# A minibinder against a nitrogen regulatory protein from Eubacteriales

A phenylalanine on a loop marked the binding site on this target, a nitrogen regulatory protein from Eubacteriales. Near it lay acidic loop residues and a helix bearing alanine, methionine and arginine, and a 69-residue minibinder was modelled with two helices across this surface. None of the binders was made or assayed, so every structure and outcome is a computed prediction.

Target sequence: MSTIVKREMIFDNIKVESRDKREAIRIISHLCSRHNAAYELRLIDAFRKRELLDSTGFGGGIAMPHARIRGLCDPVFAVVRFAWPVEWEAIDGEPVDLAVVAITPAEPEKNKHLPTLAMLARKLMNDEFVYNLKHCTDKNQLYDYMLREMR

Starting binder sequence: QSALEREEERHEKLRALLKILRKALKRLQREIAALKAAGLENSGEGLALMAELAEVEKVWMKVLEGIFQ

Structure prediction before any mutation:
């Protein structure tokens, strides 16, 4: 059982009114900060700085927003299903309806989770895996599926 | 050359590779699915396509690790 998958970090039916990735990043940062306003601002800054290098939209309706945060003890992993597609400037030109979020320690000695993140990104290229993620009926089923698949 | 400029160049190269690898992965997945539907996944062509997919997936993993750094 993967300890990186947490029930409180599974979000469903998330509405991004503008359908724009900038608003989506702000909302993701809010969700992942778990009511810590200073942390929320740090996440917004980190995600936006990463997005400026290139889009985190990997295609197939999937984005993998990721950011490095100094002082983080453990990586944080979140799954966000949007209520409607969000423009992300993805590599295939299609809008995004599923974000798989990664927040990792910035310190180099703590980069041991990169292979796990890469493995997850590879699974997201699998059409059956993505189909199952998108067709879970609710956040509880989504959590159970992610927990099973990330073992 | 600044650290930011080096980082931007690295990501540009990785993104270009990611686009190419995504197309290759999707093509291979489609071809393998067609062979499975025809009962031919264990044929010579099926085994060759699965071997090619494994090789493309190895490079895909390295590119993704670079992007997540």
């Amino acid at each position: 059982m993967s300890t990186i998958v947490k029930r409180e970090m599974i979000f469903d039916n998330i509405k991004v009114e503008s359908r724009d990735k900038r608003e989506a990043i702000r909302i993701i940062s809010h969700l992942c900060s778990r009511h810590n306003a200073a942390y929320e601002l740090r996440l917004i800054d980190a995600f936006r700085k990463r997005e400026l290098l290139d889009s985190t939209g990997f295609g197939g309706g999937i984005a993998m927003p990721h950011a490095r945060i100094r002082g983080l003890c453990d990586p944080v992993f979140a799954v966000v299903r949007f209520a409607w597609p969000v423009e992300w400037e993805a590599i295939d030109g299609e809008p995004v309806d599923l974000a798989v979020v990664a927040i990792t320690p910035a310190e180099p000695e703590k980069n041991k989770h990169l292979p796990t993140l890469a493995m997850l990104a590879r699974k997201l290229m699998n059409d059956e895996f993505v189909y199952n993620l998108k067709h879970c009926t609710d956040k509880n089923q989504l959590y159970d599926y992610m927990l099973r698949e990330m073992r | 050359q600044s650290a930011l400029e080096r980082e931007e160049e690295r990501h540009e190269k990785l993104r270009a590779l990611l686009k190419i690898l995504r197309k290759a992965l999707k093509r291979l997945q489609r071809e393998i699915a067609a062979l499975k539907a025809a009962g031919l996944e264990n044929s010579g062509e099926g085994l060759a396509l699965m071997a090619e997919l494994a090789e493309v997936e190895k490079v895909w993993m390295k590119v993704l690790e670079g992007i997540f750094q």

In the starting design, the binder's first helix ran from target Leu53 past Phe58 and Ile91 to Asp127. Its second helix lay mainly against the target helix carrying Ala118, Ala121, Arg122 and Met125. Each trial altered the working design, the best variant up to that point, and was compared with it.

## Trial 1: E8I

E8I was a predicted gain for binding. Glu8, on the binder's first helix, had only grazed target Leu53, whereas isoleucine packed against it, plausibly giving the leucine a more suitable nonpolar partner. Binder Ile67 also gained contact with target Phe58. This variant became the working design.

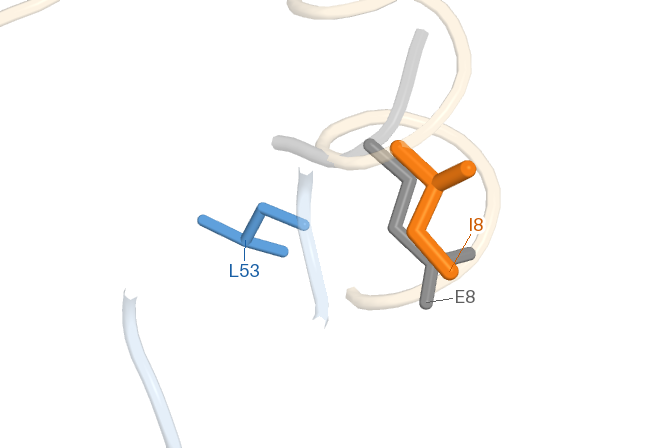
E8I beside target Leu53, with the old side chain in gray, the new one in orange and the target in blue. Each close-up shows one of several predicted models, with close polar atoms joined by dashes; the text goes by what most predictions agree on, which may be fewer bonds.

## Trial 2: E7L and W60Y

The computed affinity with E7L and W60Y roughly equalled that of the working design. Leucine met target Leu53 as glutamate had, and tyrosine preserved the tryptophan's contacts with target Arg122 and Met125, so each seemed an adequate substitute. Elsewhere, binder Gln69 reached target Leu114 while binder Leu18 left target Phe58. Neither change was kept.

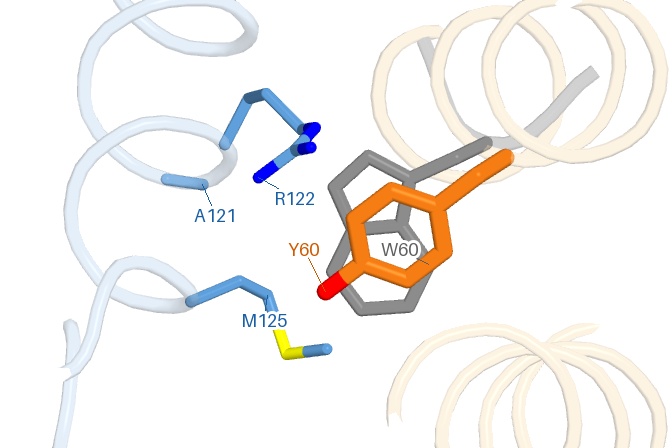
W60Y with target Ala121, Arg122 and Met125.

## Trial 3: E65M

Under E65M, the interface was predicted to become neither stronger nor weaker. Methionine, on the binder's second helix, settled against target Leu114, Pro115 and Ala118, which glutamate had merely brushed. The added packing brought no evident benefit, and Glu65 stayed.

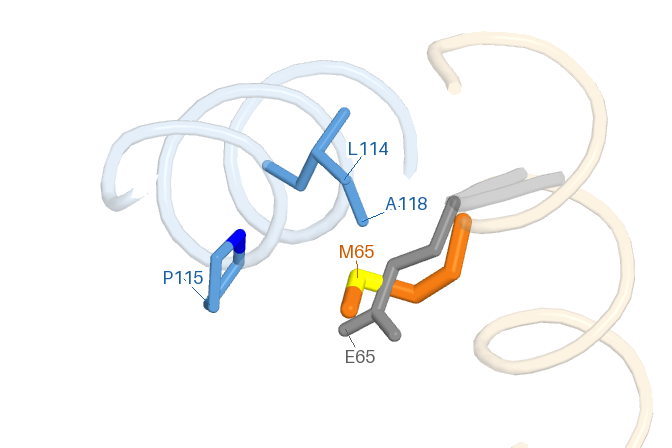
E65M with target Leu114, Pro115 and Ala118.

## Trial 4: E57D and F68A

Together, E57D and F68A seemed to hurt predicted binding severely, and the variant could not be placed reliably on the target. Binder Glu57 had formed a salt bridge with target Arg122, while binder Phe68 had nestled among target Phe58, Met64, His66, Leu117, Ala118 and Ala121. Alanine's methyl group could hardly fill that largely hydrophobic pocket, although this trial did not separate its effect from that of the shorter acid. Both changes were dropped.

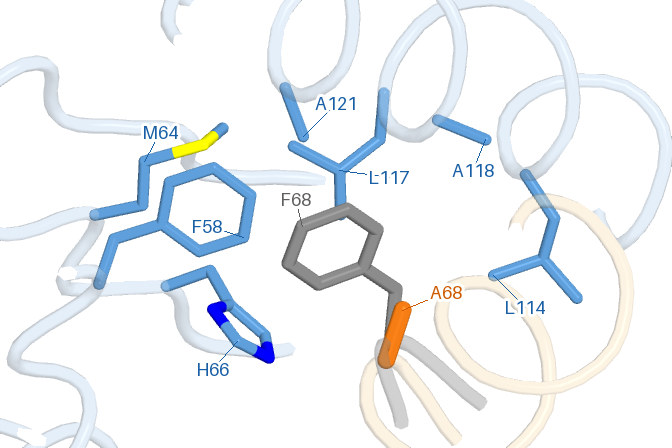
F68A among target Phe58, Met64, His66, Leu117, Ala118 and Ala121.

## Trial 5: F68N

The F68N variant was predicted to bind the target far worse. Replacing this binder ring alone was enough to leave the complex without a dependable arrangement. Asparagine is small and polar, and would probably give up its bonds to water while recovering little of the packing against target Met64 and Leu117. Phe68 was retained.

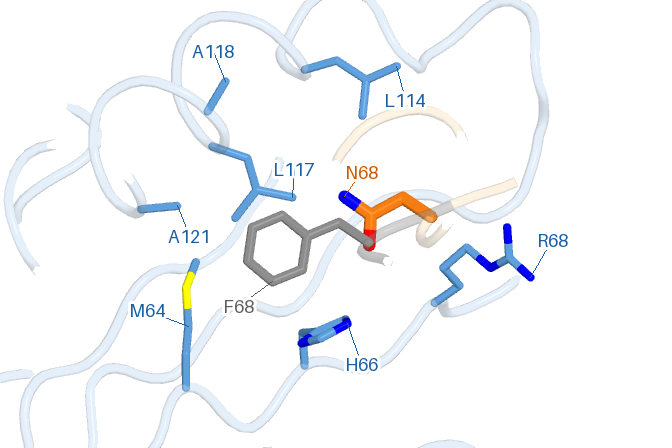
F68N with target Met64, His66, Arg68, Leu117, Ala118 and Ala121.

## Trial 6: R15Y

R15Y, within the binder's first helix, disfavored modelled binding. Arginine had lain against target Asp54 and Ile91 and hydrogen-bonded to the backbone of Glu89. Tyrosine lost that bond but kept the packing, added target Ser55 and Phe58, and hydrogen-bonded to Arg50 and the Ser55 backbone. A positive charge near the target's acidic loops may have been worth more than these new contacts. Arg15 stayed.

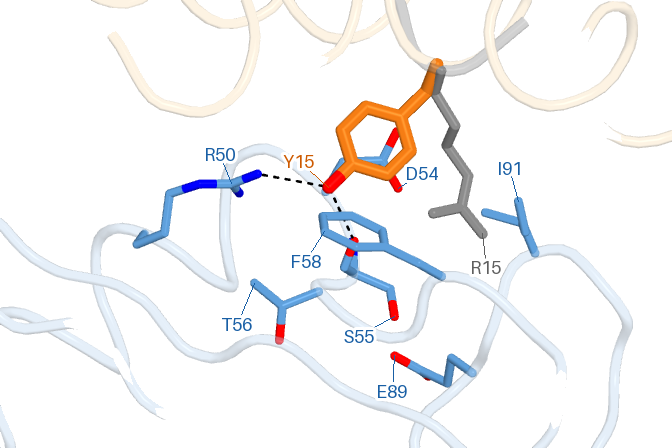
R15Y with target Arg50, Asp54, Ser55, Phe58, Glu89 and Ile91.

## Trial 7: R22L

R22L was a predicted loss for binding. Binder Arg22 had hydrogen-bonded to the backbone of target Phe58, paired with Asp92, and rested on Gly59, Ile91 and Met125. The leucine variant had no trustworthy placement, perhaps because a shorter, uncharged side chain could supply neither polar interaction. The change was set aside.

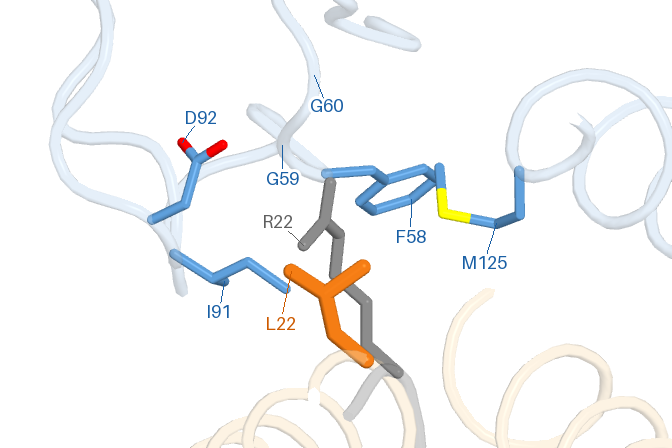
R22L with target Phe58, Gly59, Gly60, Ile91, Asp92 and Met125.

## Trial 8: E57N

The predicted affinity conferred by E57N about matched that of the working design. On the binder's second helix, glutamate's packing and salt bridge with target Arg122 gave way to a hydrogen bond from asparagine to the same residue. A negative charge therefore appeared dispensable here, though the working design kept Glu57.

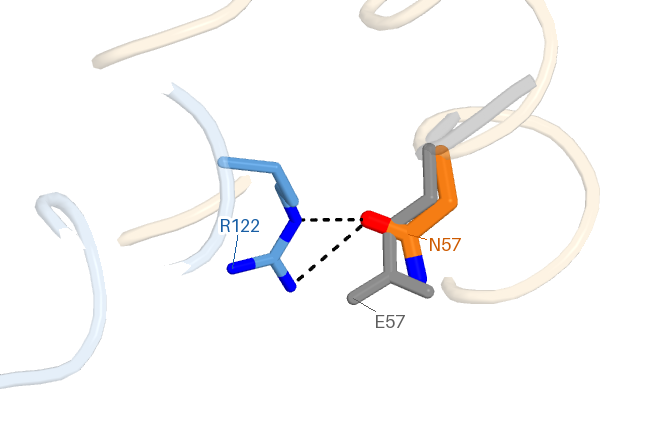
E57N beside target Arg122.

## Trial 9: L25I and W60F

Under L25I and W60F, the modelled interface became stronger. Binder Leu25 had scarcely reached target Met125, but isoleucine packed against it. From the other helix, phenylalanine kept the tryptophan's contact with Met125 and gave up the one with target Arg122. The pair may have fitted more snugly around the methionine, but neither change was tried alone. Both entered the working design.

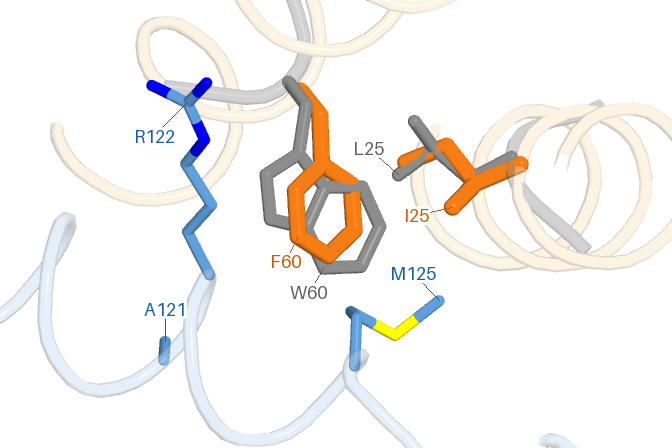
W60F and L25I with target Ala121, Arg122 and Met125.

## Trial 10: R15D and F68R

R15D with F68R appeared to do great harm to computed binding, and no reliable complex emerged. Binder Arg15 had been donating hydrogen bonds to the backbone of target Ser55 and Glu89, which aspartate could not do, and the new acid risked repulsion from target Asp54. Arginine at binder position 68 brought a charge to the ring's mostly nonpolar pocket. Either could have contributed, and both were discarded.

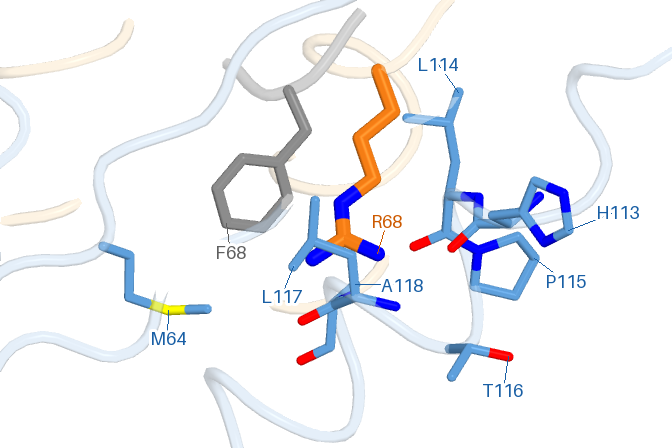
F68R, laid onto the earlier design's pose, with target Met64 and His113 through Ala118.

## Trial 11: G44A and M61D

The variant carrying G44A and M61D was predicted to bind worse. Binder position 44 made no lasting target contact with either residue. Binder Met61 had covered target Ala118, Met119 and Arg122, whereas aspartate held only Arg122, adding a salt bridge. Binder Arg22 also lost contact with target Ile91. The lost packing may have mattered in this setting, but an indirect effect of G44A could not be excluded. Neither change was adopted.

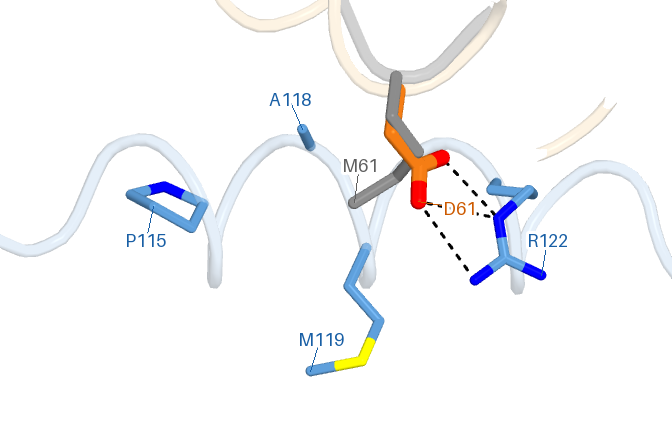
M61D with target Pro115, Ala118, Met119 and Arg122.

## Trial 12: H11W and F60M

H11W and F60M together strongly disfavored predicted binding. Tryptophan kept binder His11's packing on target Leu53 and Asp54 and reached Arg50, but lost the hydrogen bond to Asp54. Methionine, like the phenylalanine before it, touched target Met125.

Neighboring contacts shifted too. Binder Leu18 moved from target Phe58 to Met125, and binder Arg22 left target Gly59 and Ile91, while binder Arg15 gained a salt bridge to target Asp54 and a hydrogen bond to the Ala90 backbone. The first helix may have sat less well, although the contacts did not clearly explain so large a loss. The working design stood.

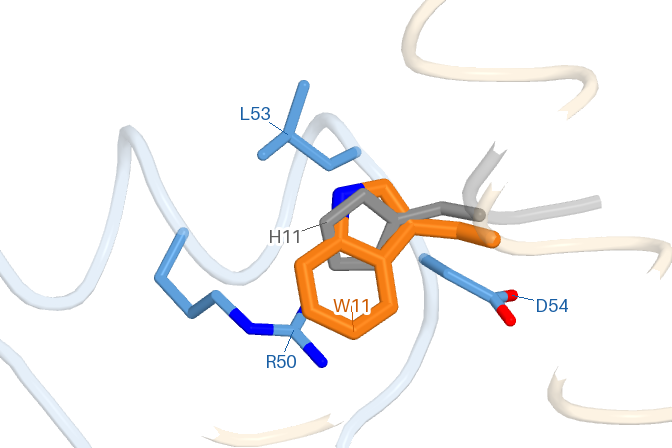
H11W with target Arg50, Leu53 and Asp54.

## Trial 13: A38K

A38K was essentially binding-neutral in the prediction. Neither alanine nor lysine at this position on the binder's first helix held any steady contact with the target, so the new charge presumably had little to act on. Ala38 remained.

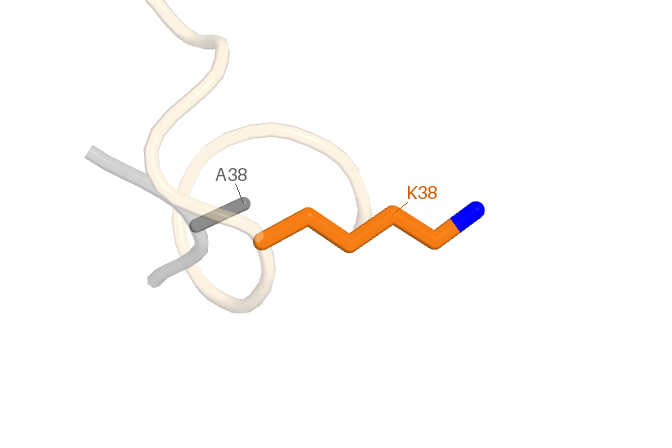
A38K, with no target residue near enough to be drawn.

## Trial 14: K26W and L64Y

The expected affinity with K26W and L64Y trailed far behind that of the working design, and the binder's position became uncertain. Binder Lys26 had lain on target Met125, hydrogen-bonded to its backbone and formed a salt bridge with Asp127. Binder Leu64 had fitted against target Ala118 and Ala121. Tryptophan removed the charge, and a rigid tyrosine may have crowded the alanines, but their shares of the loss were unknown. Both were rejected.

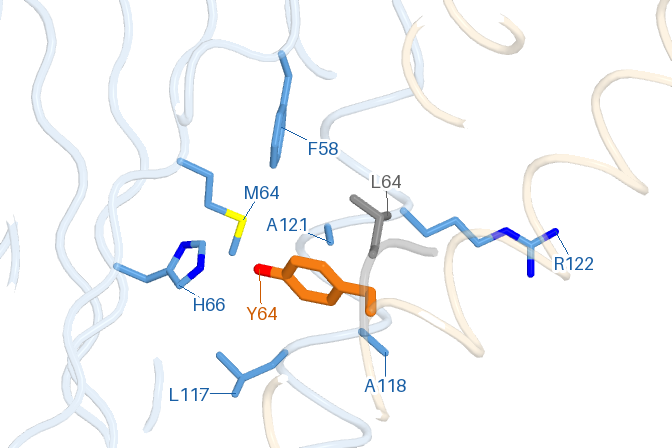
L64Y with target Phe58, Met64, His66, Leu117, Ala118, Ala121 and Arg122.

## Trial 15: F68M

Under F68M, the interface was predicted to become far weaker, with no well-defined placement of the binder. Methionine preserved the hydrophobic character of binder Phe68, so hydrophobicity alone seemed insufficient. The pocket lined by target Phe58, Met64, His66 and Leu117 probably suited the breadth and rigidity of a flat ring. Phe68 was again retained.

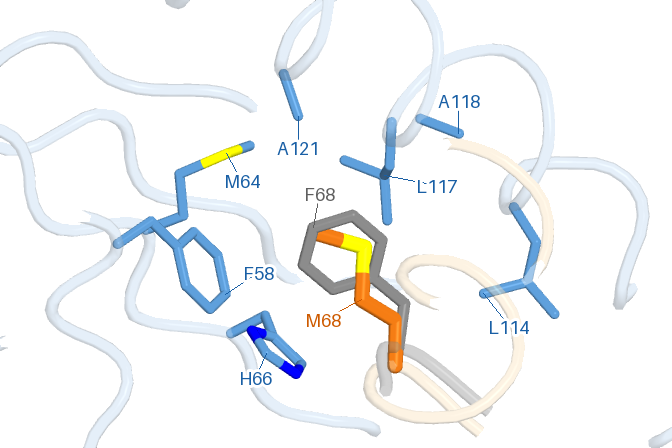
F68M among target Phe58, Met64, His66, Leu117, Ala118 and Ala121.

## Trial 16: I8L and R15I

I8L and R15I seemed to hurt modelled binding badly, leaving no credible bound structure. Binder Ile8 was by then only skimming target Leu53, whereas binder Arg15 touched target Ile91 and bonded to the backbone of Ser55 and Glu89. Isoleucine's inability to form those bonds offered a plausible explanation, though the changes were not tested apart. Neither was carried forward.

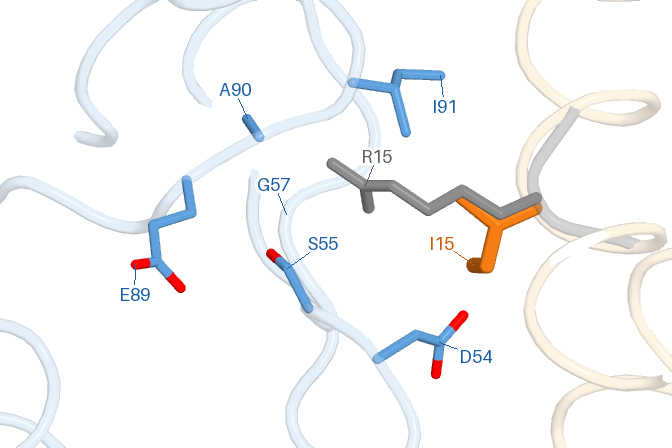
R15I, laid onto the earlier design's pose, with target Asp54, Ser55, Gly57, Glu89, Ala90 and Ile91.

## Trial 17: L17Q and L64M

The variant with L17Q and L64M was predicted to bind the target far better. Binder position 17 had no persistent target contact before or after. At binder position 64, methionine kept leucine's contacts with target Ala118 and Ala121 and extended to Phe58.

Packing around target Phe58 was rearranged: binder Phe60 now met it and Ala121, while binder Leu18 and Phe68 withdrew from it. Target Asp54 lost its hydrogen bond with binder His11 and gained a salt bridge with binder Arg15. A flexible, unbranched methionine may have allowed a closer fit, though L17Q could have contributed indirectly. Both changes joined the working design.

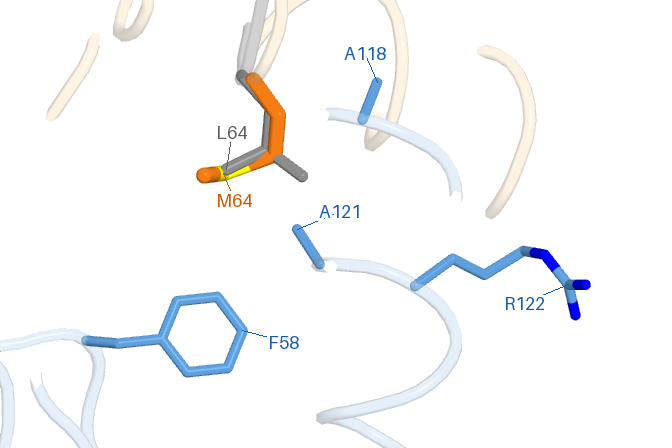
L64M with target Phe58, Ala118, Ala121 and Arg122.

## Trial 18: G46A and M61D

G46A and M61D, both on the binder's second helix, had a roughly neutral influence on predicted binding. Position 46 made no steady target contact in either form. Aspartate again traded methionine's packing on target Ala118 and Met119 for a salt bridge with Arg122. The same exchange had accompanied a loss in trial 11, so the partner change or the altered surroundings may have made the difference. Neither change was kept.

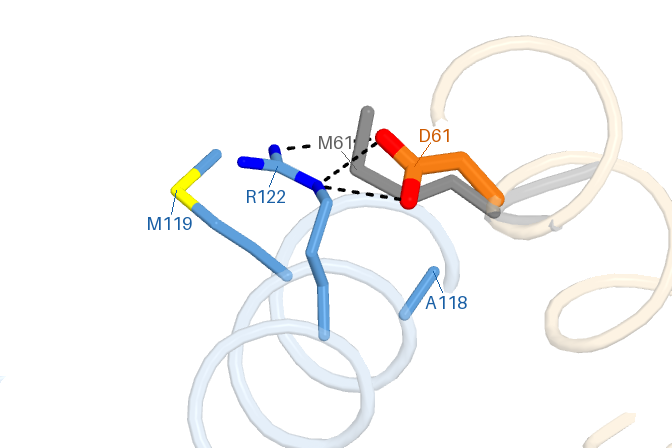
M61D with target Ala118, Met119 and Arg122.

## The final design

The best design overall was that of trial 17, which carried E8I, L17Q, L25I, W60F and L64M. It was predicted to bind far better than the start, and its interface was modelled with confidence.

Final binder sequence: QSALEREIERHEKLRAQLKILRKAIKRLQREIAALKAAGLENSGEGLALMAELAEVEKVFMKVMEGIFQ

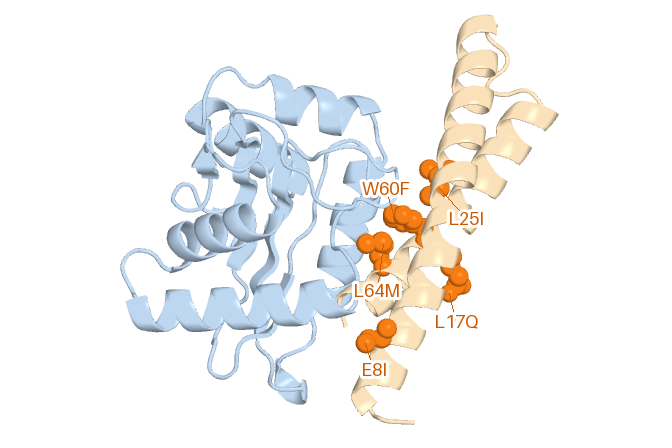
The whole final complex, with the target in pale blue, the binder in pale orange and the side chains that differ from the start as orange spheres.

## What the target asked of a binder

The predictions most clearly favored phenylalanine at binder position 68, against target Met64, His66, Leu117 and Ala121. Every replacement tried fared far worse, even methionine. They also favored arginine at binder positions 15 and 22, where long, positive side chains could bond to the backbone of the target's acidic loops. Binder Lys26, paired with target Asp127, fitted the same pattern, although it was never changed alone.

Between these anchors, the predictions favored well-fitted nonpolar side chains: binder Ile8 against target Leu53, binder Ile25 and Phe60 around target Met125, and binder Met64 against target Phe58, Ala118 and Ala121. Support for the last three came from paired changes. Binder positions 7, 38, 46, 57 and 65 each accepted a substitution without evident gain, and the evidence at position 61 was mixed.

The predictions argued against removing the ring at position 68 or either arginine and, less certainly, against bulky aromatics at binder positions 11, 26 and 64. Extra contacts alone did not ensure better predicted binding, which seemed to depend on matching shape and charge to each part of the site.